# Reading the interface between a minibinder and a PIN domain

The starting design is a 77-residue minibinder that lays its fourth strand against a patch of helix and loops on a bacterial PIN domain-containing protein. Every structure and effect described here is computed, with nothing measured in a laboratory.

The target sequence: MRIMIDTNILVSVILFPNARMDEVMKLIIEKHKLVLSSFVINELVEVVNRKFKNKEEAVDRFLSKFPYEMVYTPTKTVPDLFKIRDKKDYPILYTAIIEDVDVFITGDKDFADVDIEKPEILTPAQFLAKYR

The starting binder: GLNMKVEITKLDKNTVKVSLSKEDAKKLKPIRRMTINGTPVKILRTKSGKLVIFKESKDPTETLTEEEVKEVLEKLQ

Modelled complex:
């Protein structure tokens, strides 16, 4: 499966690793494919520069060595394919939809209520419970 | 011909929402992408049993016509 993760999960994986996130990433590497959008990568770099000074090298090392497929978030989207509370999150899920992503892993409750069949929207715990 | 009752709502020039019963939605082929008149069209399915059909076109004047929507639905039957 092609599996996309959001920025907060990516920050956790890179800067604050823990047993759950290590297991998520191991399962993705061994049986699936990680997909990262240009929007999420740009947001990751911005967040790290602003909130986690001196951690830019860890981000660069991850992005250069960890296997992932990059997809590009279009600058122009088709509006109103789905409703989401935080409009800043629309490009993230929109990219997952147009790139035919199978699973979107996020801890953000705003994504949980979106009325779409695919991608499957799961928390890290839900992903492990279903696909481990 | 369509063998189901549908309600078509235009969301934008290139985008329509098709409302049908959950029973009829289950009868449709799970196709998410096709080409109509040389233009790619995507089909997004909602959990509530609706379809969102949108045309991926570089031409900003291009529209998704009712006839094109019916063709998509017929190919999904």
């Amino acid at each position: 499966m092609r599996i996309m993760i959001d920025t907060n999960i990516l920050v956790s994986v890179i800067l604050f690793p823990n047993a759950r996130m290590d297991e998520v990433m191991k399962l993705i590497i061994e049986k699936h494919k990680l997909v990262l959008s240009s929007f999420v990568i740009n947001e990751l770099v911005e967040v790290v520069n602003r909130k986690f000074k001196n951690k830019e090298e860890a981000v660069d090392r991850f992005l250069s060595k960890f296997p992932y497929e990059m997809v590009y978030t279009p600058t122009k989207t088709v509006p109103d394919l789905f409703k989401i509370r935080d409009k800043k999150d629309y490009p993230i899920l929109y990219t997952a939809i147009i790139e035919d992503v199978d699973v979107f892993i996020t801890g953000d409750k705003d994504f949980a209520d979106v009325d779409i069949e695919k991608p499957e929207i799961l928390t890290p715990a839900q992903f492990l419970a279903k696909y481990r | 011909g369509l063998n189901m009752k549908v309600e078509i709502t235009k969301l934008d020039k290139n985008t329509v929402k098709v409302s049908l019963s959950k029973e009829d939605a289950k009868k449709l082929k799970p196709i998410r992408r096709m080409t109509i008149n040389g233009t790619p069209v995507k089909i997004l399915r909602t959990k509530s049993g609706k379809l969102v059909i949108f045309k991926e076109s570089k031409d900003p004047t291009e529209t998704l016509t009712e006839e094109e929507v019916k063709e998509v639905l017929e190919k999904l039957q």

The binder's L44 rests on target L81, I97 and I116, while its F54 covers target V78 and L81. Beside this hydrophobic patch, binder R45 pairs its backbone with target E117, and binder R32 and R33 form salt bridges with target D100. Each round makes substitutions in the parent, meaning the best binder so far.

## Strand 4 and its surroundings

What happens with K to N at position 42 and R to V at position 45 in strand 4, plus S to N at position 48 in the following loop? The set is predicted to be neutral, and the parent stays. K42 loses its hydrogen bond to the backbone of target I98, and positions 45 and 48 let go of target E117 and D115. The binder sits differently, with N42 against target M70, so a similar outcome conceals a different interface.

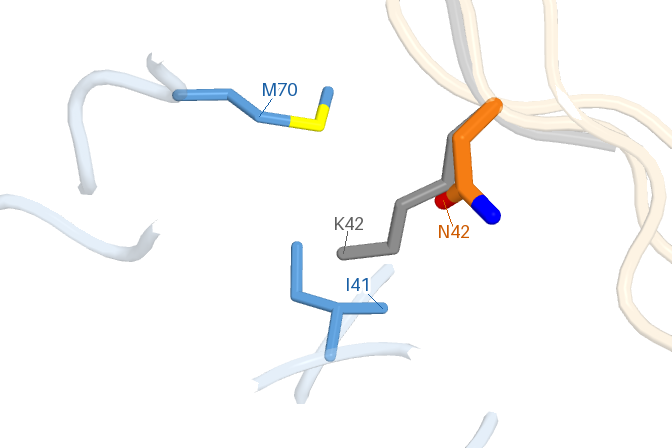
K to N at position 42 near target I41 and M70, with the old binder laid onto the new pose, the old side chain gray, the new orange and target residues blue. In every panel, a dashed line is a polar contact in that particular model; the text follows the consensus of the predictions, so the two can differ.

How about T to I at position 15 in strand 2, with F to L at position 54 in strand 5? This pair is predicted to be deleterious. In the parent both residues touch target V78, and F54 also reaches target L81. The variant cannot be placed reliably, so no new contacts explain the loss.

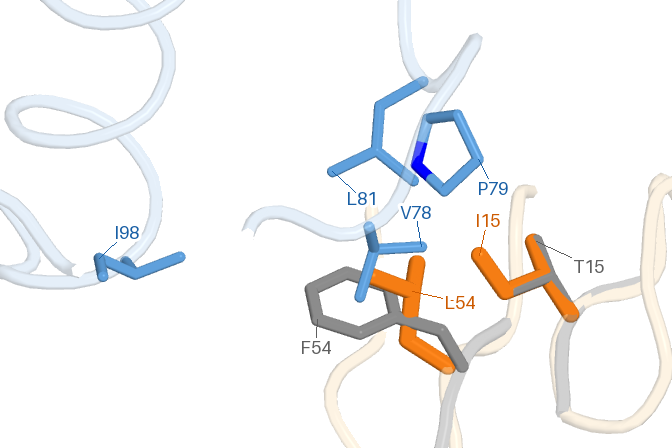
F to L at position 54 and T to I at position 15, laid onto the earlier pose near target V78 and L81.

What follows from L to K at position 11 in strand 1 and V to F at position 52 in strand 5? The predicted effect is deleterious. L11 only grazes target D80, as V52 does target L81, yet the variant's placement becomes uncertain. Phenylalanine may be too bulky here, though the new lysine could equally be responsible.

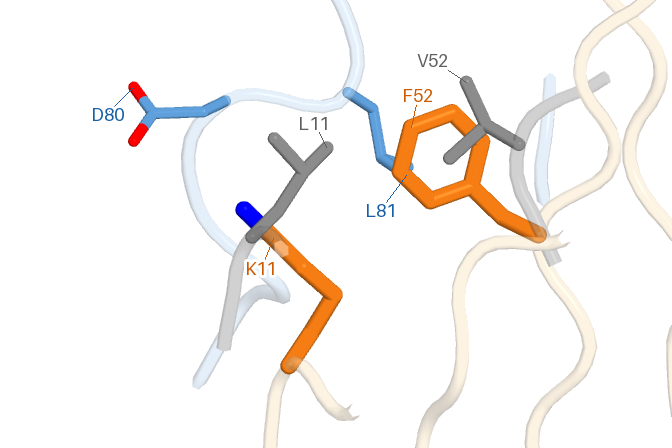
V to F at position 52 and L to K at position 11, beside target D80 and L81.

Suppose we make D to F at position 12 in strand 1, with R to K at position 32 and K to A at position 47 in loops? Together they are predicted to be deleterious. The parent's D12 hardly meets target P79, but R32 pairs with target D100, and K47 engages target D115 and I116. Weakening those loop contacts is a plausible cause, although no dependable arrangement emerges to show it.

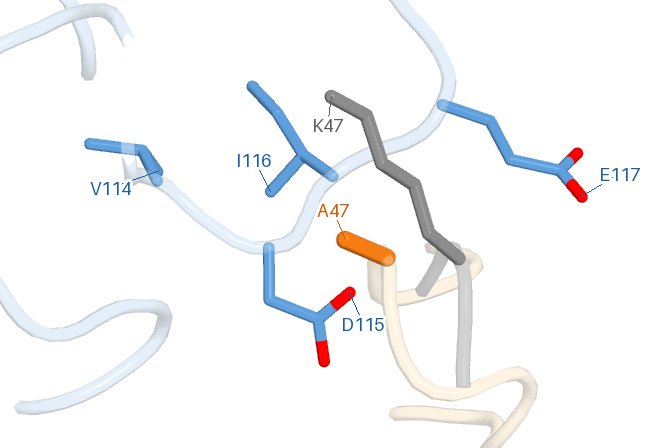
K to A at position 47, laid onto the earlier pose near target D115 and I116.

## The patch around target L81 and I116

What do you expect from T to Y at position 46 in strand 4 and V to I at position 52 in strand 5? The pair is predicted to be beneficial, and the variant becomes the parent. Where T46 touched only target D115, Y46 also lies against target L81 and I116 and hydrogen-bonds to the L81 backbone. I52 closes in on that same leucine, and K47 now pairs backbones with target D115. Both longer side chains seem to fill spare room, so neither gets sole credit.

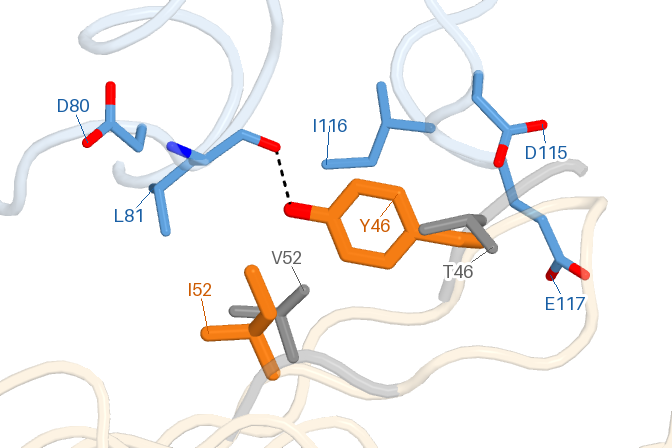
T to Y at position 46 and V to I at position 52, beside target L81, D115 and I116.

And if we make V to A at position 6, in a loop, with L to V at position 44 in strand 4? This is predicted to be strongly beneficial, and both substitutions carry forward. Position 6 has no lasting target contact before or after. V44 keeps target I97 and I116 but gives up L81, while binder K42 gains packing and a hydrogen bond with target I97, and K47 regains target I116. The strand may settle differently, but the contacts do not clearly explain so large a gain.

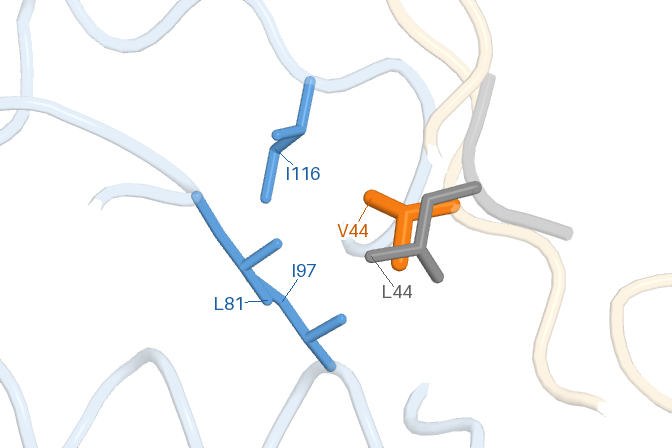
L to V at position 44, among target L81, I97 and I116.

What of S to E at position 19 in strand 2, with K to H at position 42 and V to L at position 44? The combination is predicted to be beneficial and gives the new parent. Position 19 stays clear of the target. H42 rests on target I98, replacing lysine's contacts with target I97 and D100. L44 recovers target L81 as Y46 stops packing there, and F54 gains target I98. Since removing and restoring leucine each accompany a gain, we cannot rank it against valine.

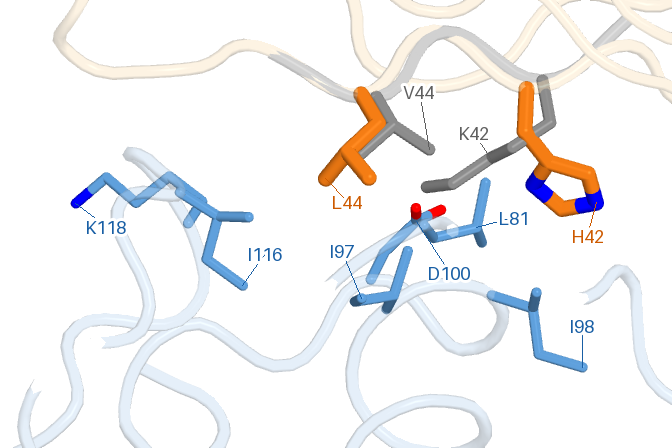
V to L at position 44 and K to H at position 42, near target L81, I97, I98 and I116.

## The face of the binder's sheet

How does the binder take N to W at position 14, in a loop, with H to I at position 42 and F to Y at position 54? The prediction is strongly deleterious. In the parent, N14 skims target V78, H42 meets target I98, and F54 lies across target V78, L81 and I98. A hydroxyl could be costly among those nonpolar groups, but without a reliable placement that remains a guess.

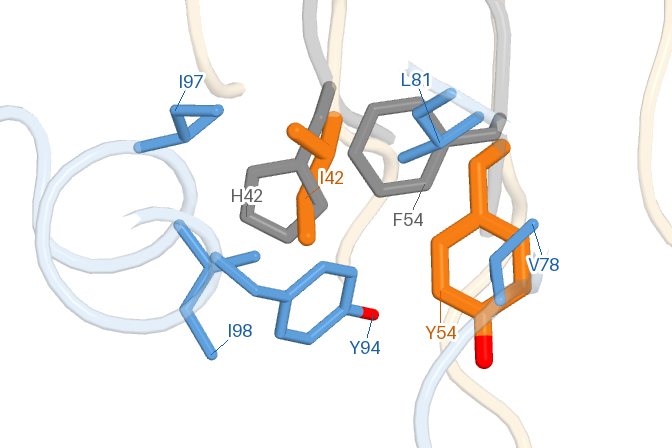
F to Y at position 54 and H to I at position 42, near target V78, L81 and I98.

What comes of R to E at position 45 with F to M at position 54? These substitutions are predicted to be strongly deleterious. R45 had both backbone pairing and a salt bridge with target E117, whereas E45 holds no lasting contact. The binder adopts another orientation, with M54 against the target's S38 and N42. Repulsion between the glutamates and loss of the aromatic ring could each contribute.

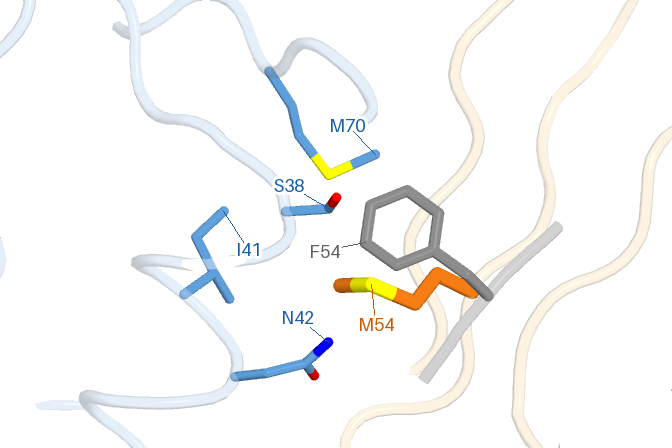
F to M at position 54 near target S38 and N42, with the old binder laid onto the new pose.

Where do R to Q at position 33 in strand 3, H to F at position 42 and Y to W at position 46 lead? They lead to a strongly deleterious prediction. Q33 loses arginine's faint contacts, and F42 still meets target I98. W46 covers target L81, D115 and I116 but lacks tyrosine's hydrogen bond to the L81 backbone. Binder R32 also loses its bonds to the backbone of target D100 and V101, suggesting that packing does not make up for these polar links.

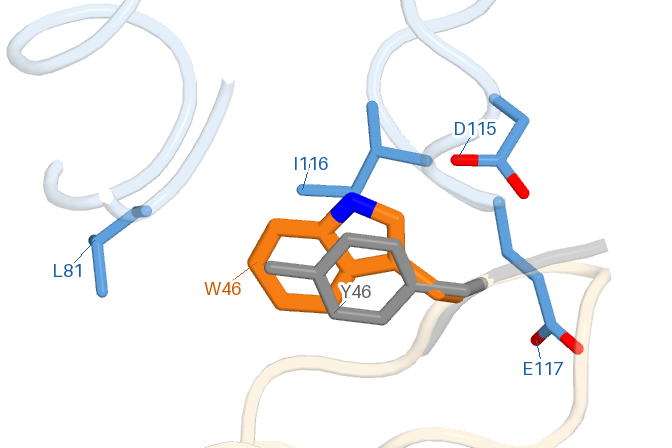
Y to W at position 46, beside target L81, D115 and I116.

What about R to G at position 33 with L to F at position 44? The pair is predicted to be strongly deleterious. G33 gives up a light touch on target I98 and D100. F44 leaves target I116 and reaches Y94 and I98, while binder F54 loses target L81 and I98. The new ring may crowd its neighbour, and flexible glycine may loosen strand 3.

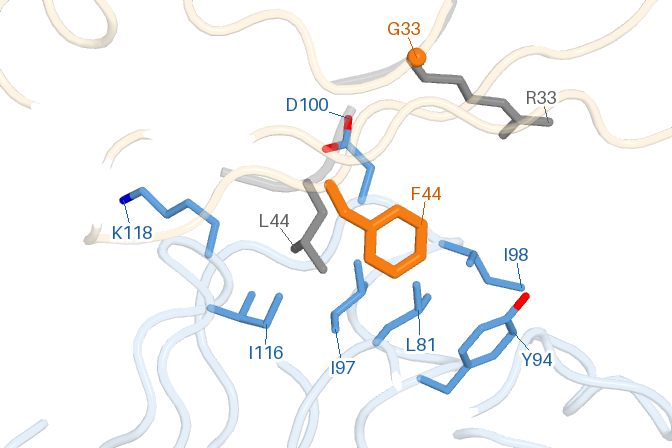
L to F at position 44 and R to G at position 33, near target L81, Y94, I98 and D100.

## The binder's loops and the ends of strand 4

How do three loop substitutions fare: R to K at position 32, K to Y at position 47 and E to L at position 56? Their predicted effect is strongly deleterious. R32 bonded to the backbone of target D100 and V101 and paired with D102, whereas K32 is left against the like-charged target K118. Lysine probably cannot replace arginine's broad array of hydrogen-bond donors. Y47 keeps its backbone pairing and L56 settles on target I98, but H42 and I52 lose their packing, so the blame may be shared.

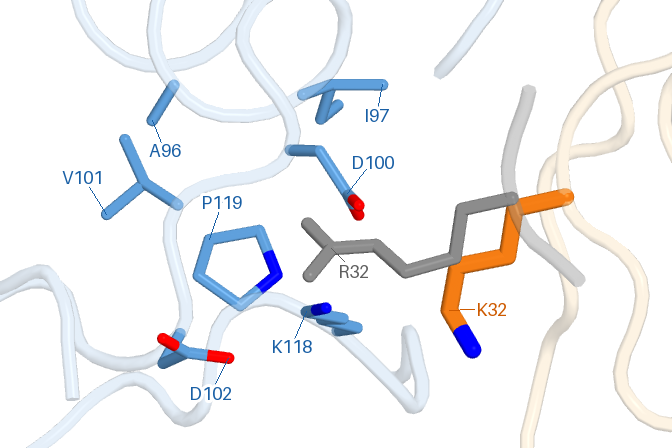
R to K at position 32, near target D100, V101, D102 and K118.

What if H to Y at position 42 comes with Y to T at position 46? This round is predicted to be strongly deleterious. Y42 keeps the contact with target I98, but T46 touches only target D115, losing target I116 and the bond to L81. K47 also loses its backbone-to-backbone pairing with target D115. The contacts point toward position 46, although that substitution is not tested alone.

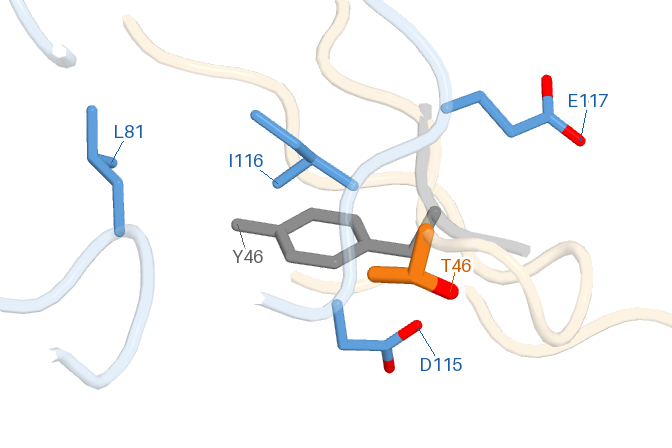
Y to T at position 46, beside target L81, D115 and I116.

How would you judge H to N at position 42 with L to F at position 44? The computed effect is strongly deleterious. N42 scarcely reaches target I98, and F44 trades target I116 for V78 and I98. The binder shifts, and R32 loses its bonds to the target backbone. A larger residue in the middle of the patch may thus disturb contacts at its edge.

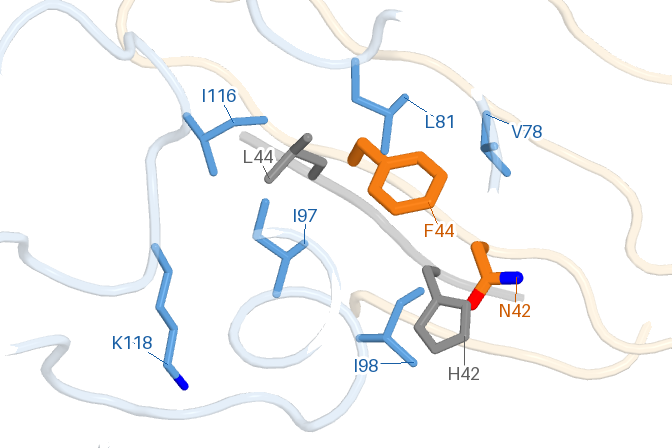
L to F at position 44 and H to N at position 42, near target V78, I98 and I116.

What results from T to L at position 15 and R to N at position 32? The two are predicted to be deleterious. L15 sits more fully against target V78 than threonine did, but N32 only brushes target D100 and K118. The extra packing apparently does not repay the loss of arginine's hydrogen bonds and salt bridge.

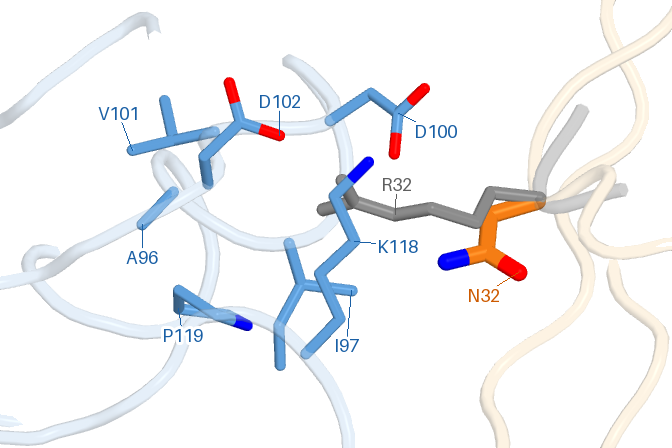
R to N at position 32, near target D100, V101, D102 and K118.

And Y to H at position 46 with K to Y at position 47? These neighbouring substitutions are predicted to be strongly deleterious. Both parent residues lie against target D115 and I116, and the variant has no trustworthy placement. Histidine may be too short to reach the backbone of target L81, though tyrosine at position 47 could also contribute.

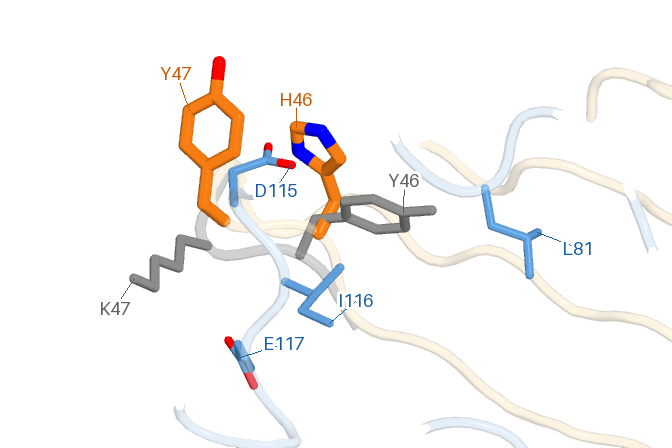
Y to H at position 46 and K to Y at position 47, laid onto the earlier pose near target L81, D115 and I116.

What happens when H to N at position 42, L to F at position 44 and Y to T at position 46 come together? The trio is predicted to be strongly deleterious. It replaces the row of strand 4 side chains that meets target L81, I97, I98 and I116. The variant cannot be positioned with confidence, so its contacts offer no explanation.

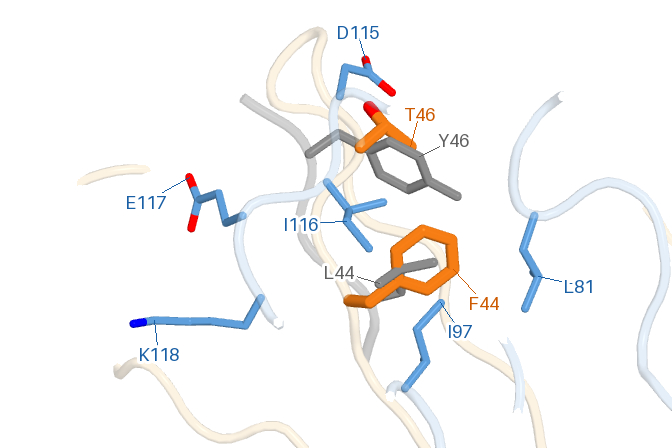
L to F at position 44 and Y to T at position 46, laid onto the earlier pose near target L81, I97 and I116.

## The whole interface

The best design is the parent that emerges from the seventh round: GLNMKAEITKLDKNTVKVELSKEDAKKLKPIRRMTINGTPVHILRYKSGKLIIFKESKDPTETLTEEEVKEVLEKLQ

It carries A6, E19, H42, Y46 and I52, with leucine restored at position 44. It is predicted to be far better than the start, and its interface is modelled with confidence.

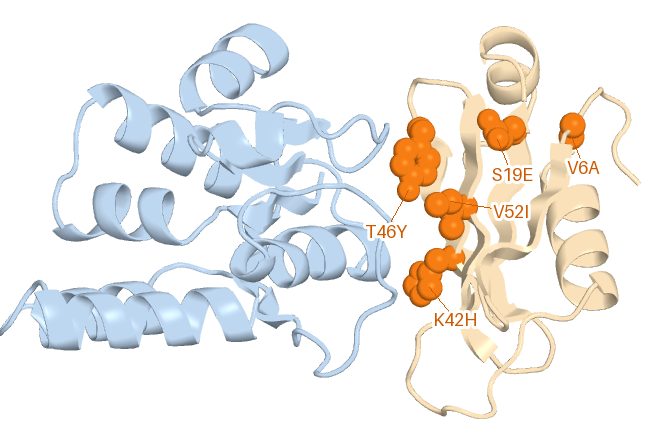
The final complex, with the target pale blue, the binder pale orange and side chains that differ from the start as orange spheres.

So what does this target want? The predictions favor a binder whose backbone at positions 45 and 47 pairs with target E117 and D115, beside a closely fitted hydrophobic patch. That patch takes an aliphatic leucine or valine at position 44, isoleucine at 52 and phenylalanine at 54, with histidine at 42 against target I98. Tyrosine at 46 supplies both packing and a hydrogen bond to the backbone of target L81. Around the edge, the predictions favor arginine at 32 for target D100 through D102, arginine at 45 for target E117, and lysine at 47.

Because the substitutions come in groups, each individual preference is an inference. With that caution, the predictions argue against phenylalanine at 44 or 52, a negative charge at 45, a shorter side chain at 32, and replacing the binder's Y46 or F54.